# Fitting a helical minibinder to FliT

The starting design is a 66-residue minibinder that lays two helices against the flagellar protein FliT from Acidihalobacter. All structures and binding effects described here are computed, and none has been checked by experiment.

Target sequence: MQTRASRVDLLATLIRNARALLAEAARVSDWESLLAREEKLRHELSAVLADPIQSEEVAAVRIALQELLALNQQTVAIIENRMNEASSALQHVSLVQRAAQAYGHTANCSP

Starting design: MEEELVEEVILALALFIRFKIIVALRRLDRGDDDDDDDEDLLEYAERYFREYLRQYRERKRERERR

Predicted complex (target, then binder):
Amino acid sequence: MQTRASRVDLLATLIRNARALLAEAARVSDWESLLAREEKLRHELSAVLADPIQSEEVAAVRIALQELLALNQQTVAIIENRMNEASSALQHVSLVQRAAQAYGHTANCSP
Amino acid sequence: MEEELVEEVILALALFIRFKIIVALRRLDRGDDDDDDDEDLLEYAERYFREYLRQYRERKRERERR
């Protein structure tokens, strides 16, 4: 009975969902939908890994987890980049204002 | 009104998922002598993060209700 829906098959589904999540992160227009997808992925990953991994599965599970890690790293990078673009713009305005208050209205006199 | 940015919650969750995968890979490679400690830490962090998400959703729901 165990051969029908193996842990490796479940991990393949998680990988597919992680790819879809990555694609959504790259074009995000609904952050709340992305959050829901991420929480579902966290939950399903925990469920897939809840049972002890048998020695004969180790190589396949490692490969699948390595792929999930690579997809996750790409997702984190996209999210960080989008946050940095927005935060950098706001932070740049704030830095210019603070510099103007501390030095800034006189700093444009320096060479 | 929403002081927590949803983007920060999403990033924190993505980093937590990264942590879970890394711990799983380490356990797979070594069978780590401290696996009880790692499992306890992971369980604690997961409970903490789930409560954080619950609070986030509750605040969002309250804002929508007004």
């Amino acid at each position: 009975m165990q051969t029908r829906a193996s842990r490796v098959d479940l991990l393949a589904t998680l990988i597919r969902n992680a790819r879809a999540l990555l694609a959504e992160a790259a074009r995000v227009s609904d952050w709340e939908s992305l959050l829901a997808r991420e929480e579902k992925l966290r939950h399903e990953l925990s469920a897939v890994l809840a049972d002890p991994i048998q020695s004969e599965e180790v190589a396949a599970v490692r490969i699948a987890l390595q792929e999930l890690l690579a997809l996750n790293q790409q997702t984190v990078a996209i999210i960080e980049n989008r946050m940095n673009e927005a935060s950098s713009a706001l932070q740049h305005v704030s830095l210019v204002q603070r510099a103007a208050q501390a030095y800034g209205h006189t700093a444009n006199c320096s060479p | 009104m929403e002081e927590e940015l949803v983007e920060e919650v999403i990033l924190a969750l993505a980093l937590f998922i990264r942590f879970k995968i890394i711990v799983a890979l380490r356990r797979l490679d070594r069978g780590d002598d401290d696996d009880d400690d790692d499992e306890d830490l992971l369980e604690y962090a997961e409970r903490y993060f789930r409560e954080y998400l619950r609070q986030y959703r509750e605040r969002k729901r309250e804002r929508e209700r007004r």

The binder's first helix makes most of the contacts, running from target Trp31 and Met83, past Arg42, to a hydrophobic stretch around Leu65 and Val61. Its second helix reaches target Glu32, Leu35 and Glu39, among others. Each mutant is made from, and compared with, the working design, meaning the best so far. Edits always refer to the binder.

## Along the first helix

What does F16Y/R18Y/L28N do? Binder Phe16 lies against target Arg42, Arg18 against Val76, and Leu28 among Ile53, Val58, Val61 and Arg62. The edits are predicted to weaken binding greatly, and the mutant cannot be placed reliably. A polar asparagine in a largely hydrophobic patch is a plausible cause, though the tyrosines may contribute.

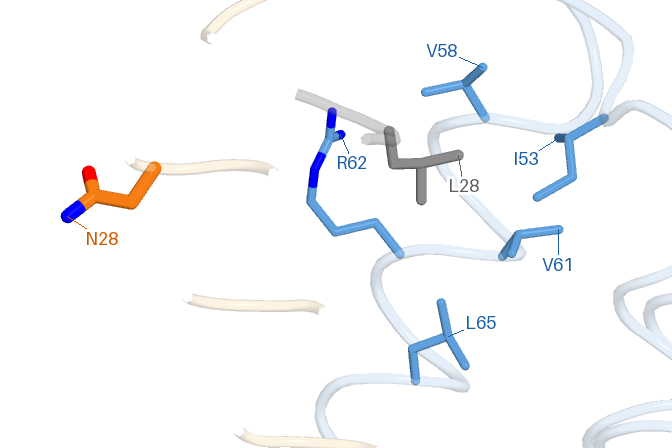
L28N overlaid on the earlier pose near target Ile53, Val58 and Val61, with the old side chain gray, the new orange and target residues blue. Throughout, dashed lines are the polar contacts of just the one model drawn; some don't hold up in repeat predictions, and the text doesn't count them.

How does A14L/L15R/K20E compare? Binder Ala14 makes a backbone hydrogen bond to target Asn72, Leu15 touches Val76, and Lys20 hydrogen-bonds to Ser46. Predicted affinity is higher, and this becomes the working design. Leu14 keeps the backbone bond and adds packing against target Glu38, Thr75 and Val76, while Arg15 and Glu20 form salt bridges with target Glu80 and Arg42, respectively. Fuller packing and complementary charges could both help, but their shares cannot be separated.

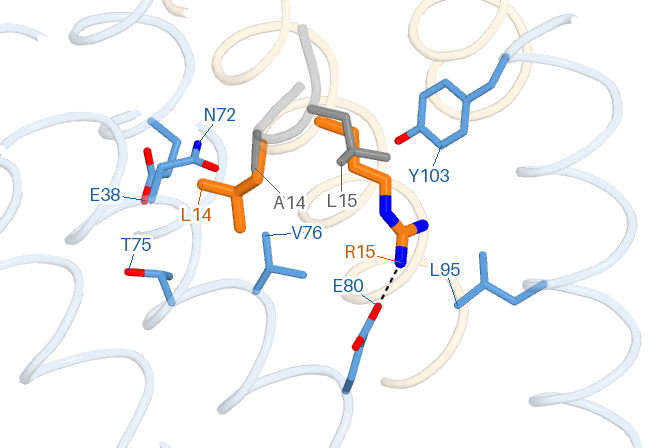
A14L and L15R beside target Glu38, Asn72, Thr75, Val76 and Glu80.

What follows from R15N/Y48G? Binder Arg15 pairs with target Glu80, while Tyr48 has no lasting target contact. Predicted binding is about the same, so the working design stays. Asn15 loses the salt bridge, and binder Leu14 leaves target Glu38, suggesting that neither contact is essential.

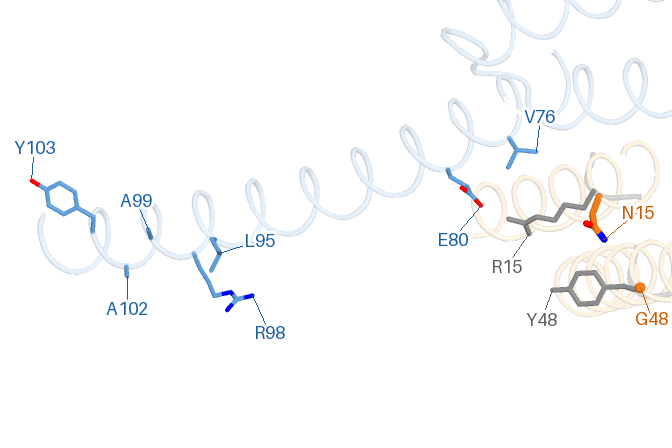
R15N and Y48G, with target residues including Val76, Glu80 and Tyr103.

Does I22V/Y52W change anything? Binder Ile22 rests on target Leu69, and Tyr52 makes no regular contact. The mutant comes out level in the prediction and is set aside. Valine still reaches target Leu69 and Trp52 gains no partner, so the interface seems largely preserved.

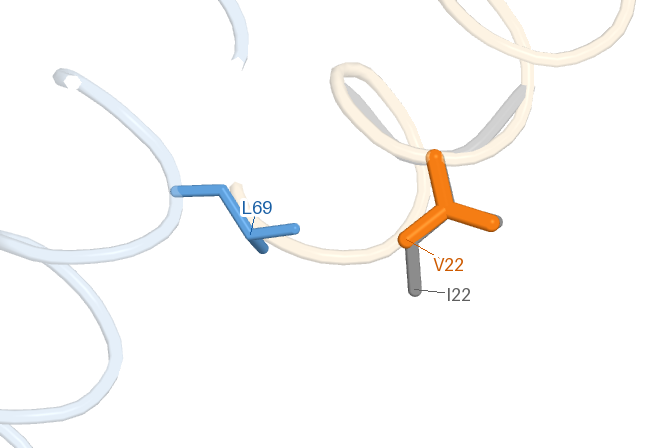
I22V next to target Leu69.

## Around target Leu65 and Arg42

How does F19I/L25F/F49L fare? Binder Leu25 meets target Arg62, Leu65 and Gln66, Phe49 grazes Glu39, and Phe19 has no stable contact. This mutant is expected to be a weaker binder. Phe25 adds target Leu69, but binder Ile22 loses it, and binder Glu20 trades its salt bridge with target Arg42 for a hydrogen bond to Ser46. The edits may together shift how the helix sits.

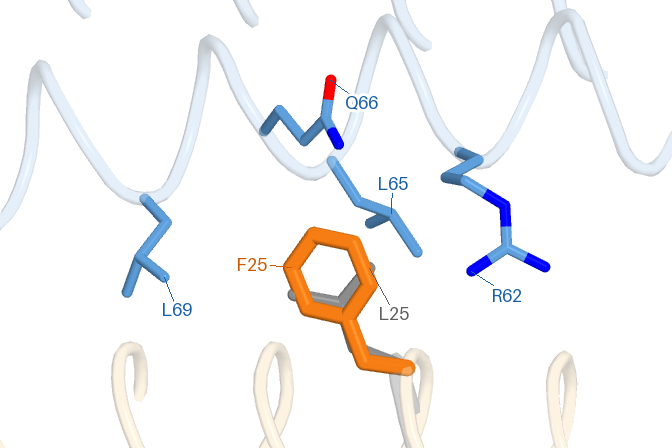
L25F among target Arg62, Leu65, Gln66 and Leu69.

What about A24V/F49Q/R63M? All three binder residues make only glancing contacts: Ala24 with target Leu49 and Leu65, Phe49 with Glu39, and Arg63 with Glu32. The mutant comes out far behind in the prediction. Val24 settles against target Leu65, yet binder Leu28 loses target Val61, and Glu20 again gives up target Arg42. Added bulk at position 24 or loss of the ring at 49 might disturb the fit.

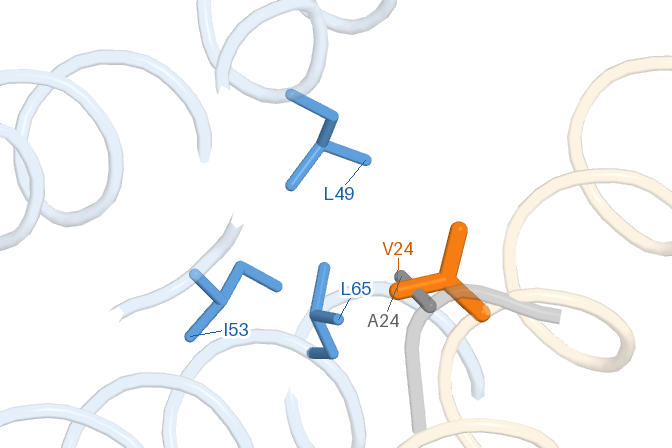
A24V near target Leu49, Ile53 and Leu65.

Where does R15V/I21V land? Binder Arg15 bridges to target Glu80, and Ile21 nestles among target Leu45, Leu65, Leu68 and Leu69. Predicted affinity hardly moves, and the edits are not kept. Val21 retains only Leu65 and Leu69 of that cluster, while Val15 touches target Val96. New contacts from binder Arg18 to target Asn72 and Gln73 may offset the losses.

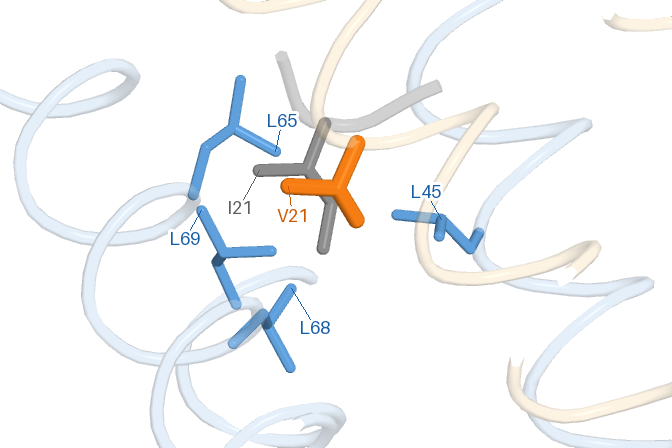
I21V facing target Leu45, Leu65, Leu68 and Leu69.

What is the effect of F16M/L53M? Binder Phe16 leans on target Arg42, while Leu53 brushes Leu35 and Glu39. The pair is predicted to diminish binding. Met16 still touches target Arg42 and Met53 now packs against Leu35, so the contacts offer no clear explanation. Possibly a flat ring suits arginine better than a flexible chain does.

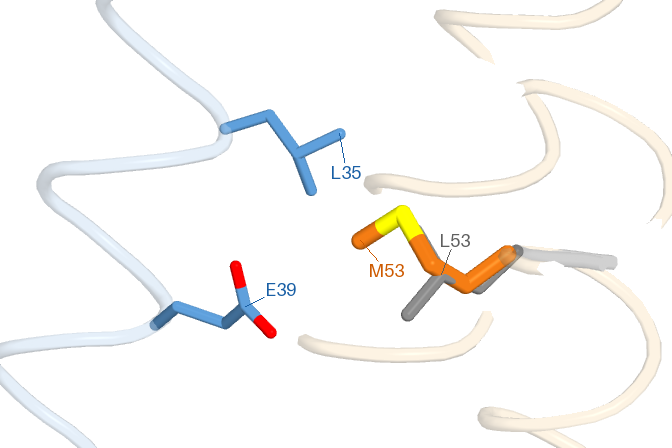
L53M beside target Leu35 and Glu39.

How does I21L/Y44A turn out? Binder Ile21 occupies the target's leucine cluster, and Tyr44 has no persistent contact. No real change in binding is predicted, and the working design stands. Leu21 lets go of target Leu65 but holds Leu45, Leu68 and Leu69, suggesting that the cluster accepts different hydrophobic shapes.

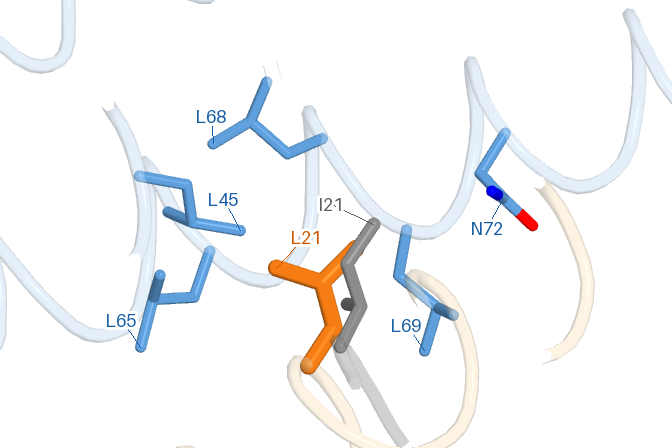
I21L with target Leu45, Leu65, Leu68 and Leu69.

## From target Trp31 to the central face

What happens with E7M/K60R? Binder Glu7 lies against target Trp31 and Met83, and Lys60 forms a salt bridge with Glu32. The prediction is roughly a tie, so neither edit is adopted. Met7 additionally reaches target Ile79 and Arg82, and Arg60 preserves the bridge. Extra contacts need not raise predicted affinity.

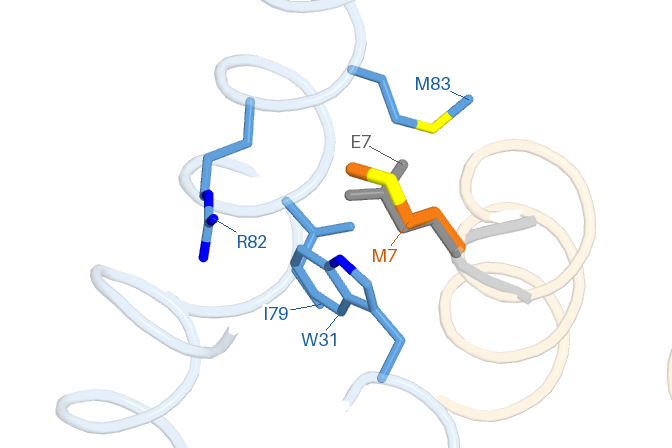
E7M near target Trp31, Ile79, Arg82 and Met83.

And with E7K/I21L/Y56W? Binder Glu7 touches target Trp31 and Met83, Ile21 sits in the leucine cluster, and Tyr56 meets target Glu32 and Leu35, hydrogen-bonding to the former. Expected binding is similar, leaving the working design in place. Lys7 keeps the same neighbors, Leu21 packs as it did before, and Trp56 retains the packing without the hydrogen bond, which therefore seems dispensable.

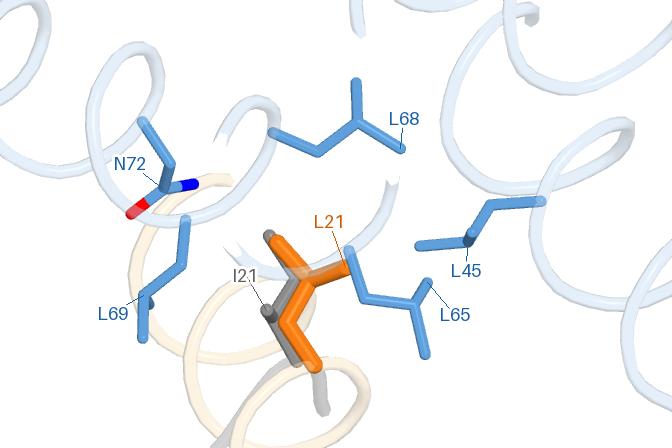
I21L amid target Leu45, Leu65, Leu68, Leu69 and Asn72.

What does L13E/I21Q bring? Binder Leu13 rests on target Glu38, Glu39 and Arg42, and Ile21 on the leucine cluster. Predicted affinity is much lower, and no dependable binding arrangement emerges. Glu13 would put negative charge beside the target's glutamates, and Gln21 would bury a polar amide among leucines. Either could be costly.

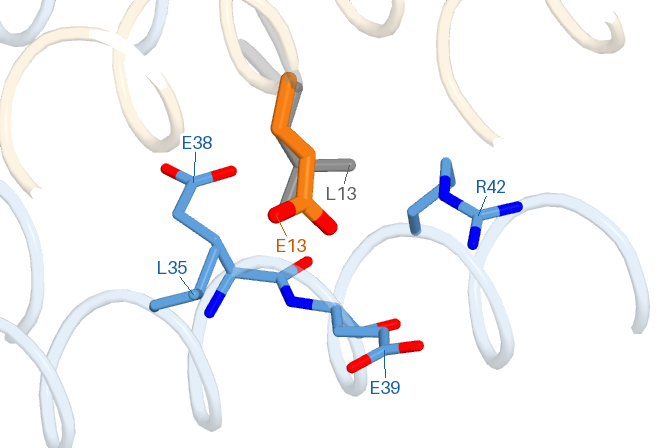
L13E by target Leu35, Glu38, Glu39 and Arg42.

How does M1S/E7Q measure up? Binder Met1 has no consistent contact, while Glu7 adjoins target Trp31 and Met83. The edits are predicted to strengthen binding, and both enter the working design. Gln7 keeps the same partners and Ser1 gains none, so the contacts do not explain the gain. Charge removal alone is a doubtful reason, since mutants carrying Met7 or Lys7 came out level.

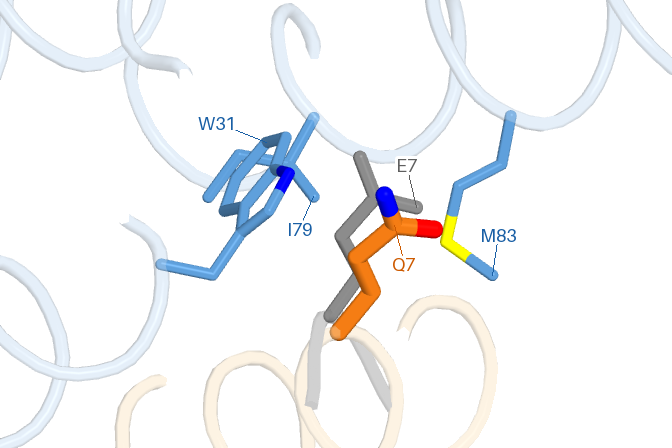
E7Q alongside target Trp31, Ile79 and Met83.

What comes of V9D/L13F? Binder Val9 touches target Leu35, and Leu13 spans Glu38, Glu39 and Arg42. A far weaker binder is expected. Asp9 now holds a charge against hydrophobic target Leu35, and Phe13 exchanges target Glu38 for Leu35. Binder Lys60 also loses its bridge to target Glu32. Both the misplaced charge and the larger ring could be responsible.

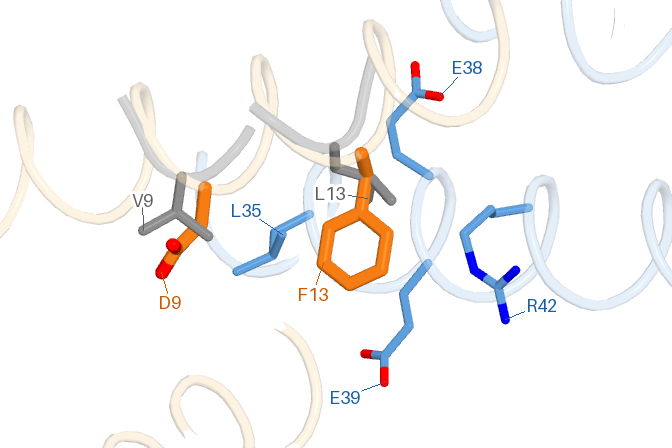
L13F and V9D opposite target Leu35, Glu38, Glu39 and Arg42.

How does L11N/L13G/L53V perform? Binder Leu11 covers target Val76, Ile79 and Glu80, Leu13 covers Glu38, Glu39 and Arg42, and Leu53 skims Leu35 and Glu39. This combination is predicted to diminish binding sharply. Asn11 and Gly13 scarcely reach the target, and Val53 has no regular contact. Lost nonpolar packing on both flanks of the first helix is the likely cost, and glycine may also loosen that helix.

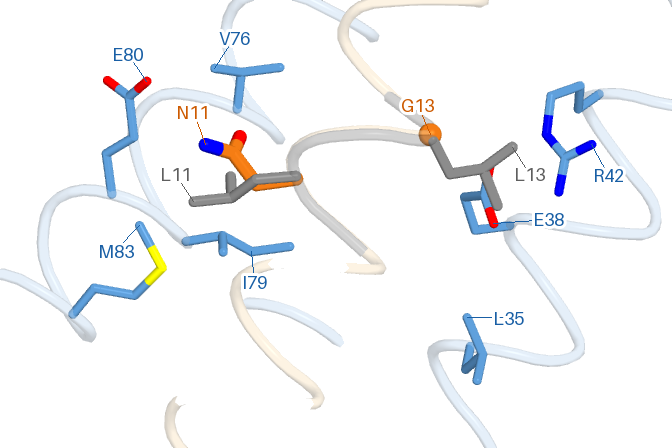
L11N and L13G with target Glu38, Arg42, Val76, Ile79 and Glu80.

## The leucine cluster and its surroundings

What results from I17E/L25N/L28Y? Binder Ile17 contacts target Arg42, Leu25 meets Arg62, Leu65 and Gln66, and Leu28 fills the patch around Val61. The mutant falls far behind in the prediction, with no trustworthy placement. Polar replacements probably break up the helix's hydrophobic face, and tyrosine may crowd the patch.

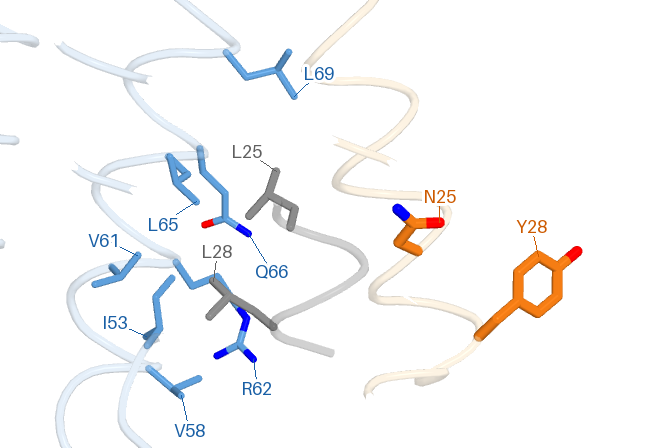
L28Y and L25N overlaid on the earlier pose near target Ile53, Val61, Arg62 and Leu65.

Where does I21Y/L28I stand? Binder Ile21 sits in the leucine cluster, and Leu28 touches target Ile53, Val58, Val61 and Arg62. Predicted affinity is essentially unchanged, and the working design is retained. Tyr21 swaps target Leu65 for Asn72, while Ile28 loses only Val58. The cluster apparently has room for an aromatic ring.

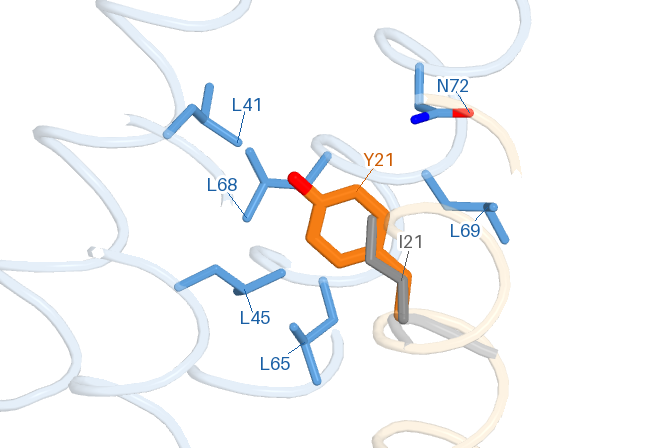
I21Y among target Leu45, Leu65, Leu68, Leu69 and Asn72.

How does E20R/I21R/D29I affect the complex? Binder Glu20 and Asp29 form salt bridges with target Arg42 and Arg62, respectively, and Ile21 lies among the leucines. These edits are predicted to weaken binding severely, leaving the binder's position uncertain. Arg20 would face a like charge, Arg21 would bring charge into a hydrophobic site, and Ile29 cannot form a salt bridge. Any of these may contribute.

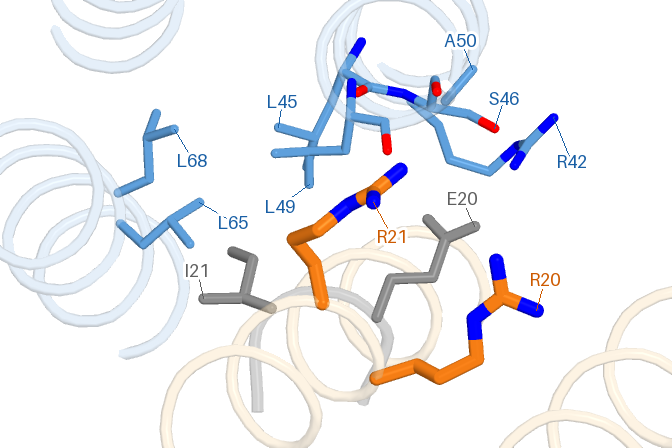
I21R and E20R overlaid on the earlier pose near target Arg42, Leu45, Leu65 and Leu68.

What does R27K/Y52F do? Neither binder Arg27 nor Tyr52 touches the target consistently. The mutant is expected to bind about equally well and is not carried forward. Neither replacement gains a contact, as might be expected of conservative edits outside the interface.

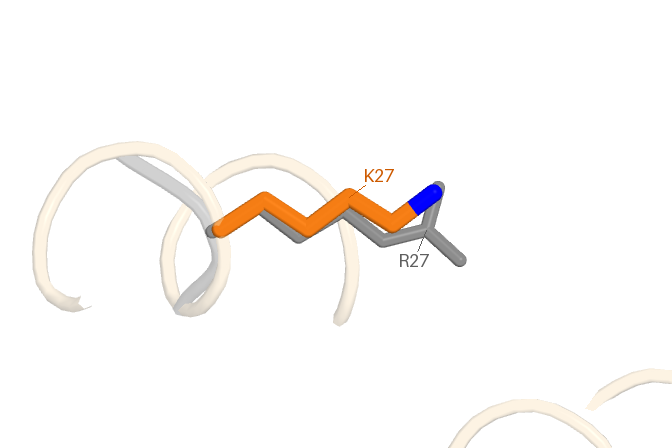
R27K, with no target residue close enough to be drawn.

## The whole interface

The best design overall carries M1S/E7Q/A14L/L15R/K20E. Its interface is modeled with confidence, and its predicted affinity is far higher than that of the starting design.

Final design: SEEELVQEVILALLRFIRFEIIVALRRLDRGDDDDDDDEDLLEYAERYFREYLRQYRERKRERERR

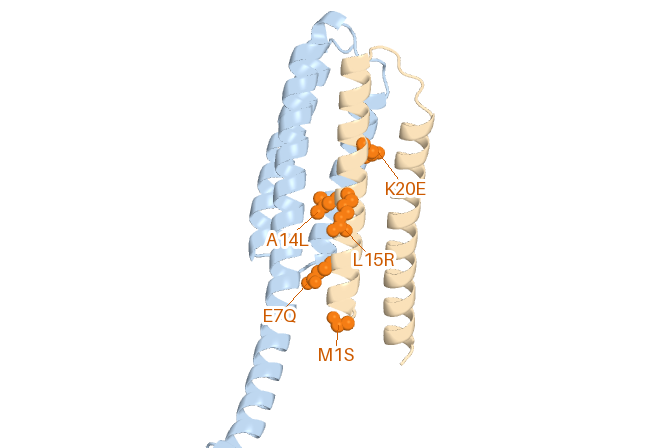
The final complex, with the target pale blue, the binder pale orange and side chains that differ from the start as orange spheres.

The predictions favor a long hydrophobic face on the binder's first helix. Val9 and Ile10 cover target Leu35, Leu11 and Leu14 meet target Val76, and Leu13, Phe16 and Ile17 gather around target Arg42. Farther along, binder Ile21, Leu25 and Leu28 follow the target's leucine cluster toward Val61. Binder position 21 accommodates valine, leucine or tyrosine, and position 28 accepts isoleucine.

Around this face, the predictions favor acidic binder residues at 20 and 29, opposite target Arg42 and Arg62, and glutamine at 7 together with serine at 1. The salt bridge from position 15 appears optional. They disfavor mutants that put charged or small polar side chains on the hydrophobic face, strip its packing, or replace binder Phe16 or Phe49. Because every mutant combines edits, these preferences for single positions remain inferences.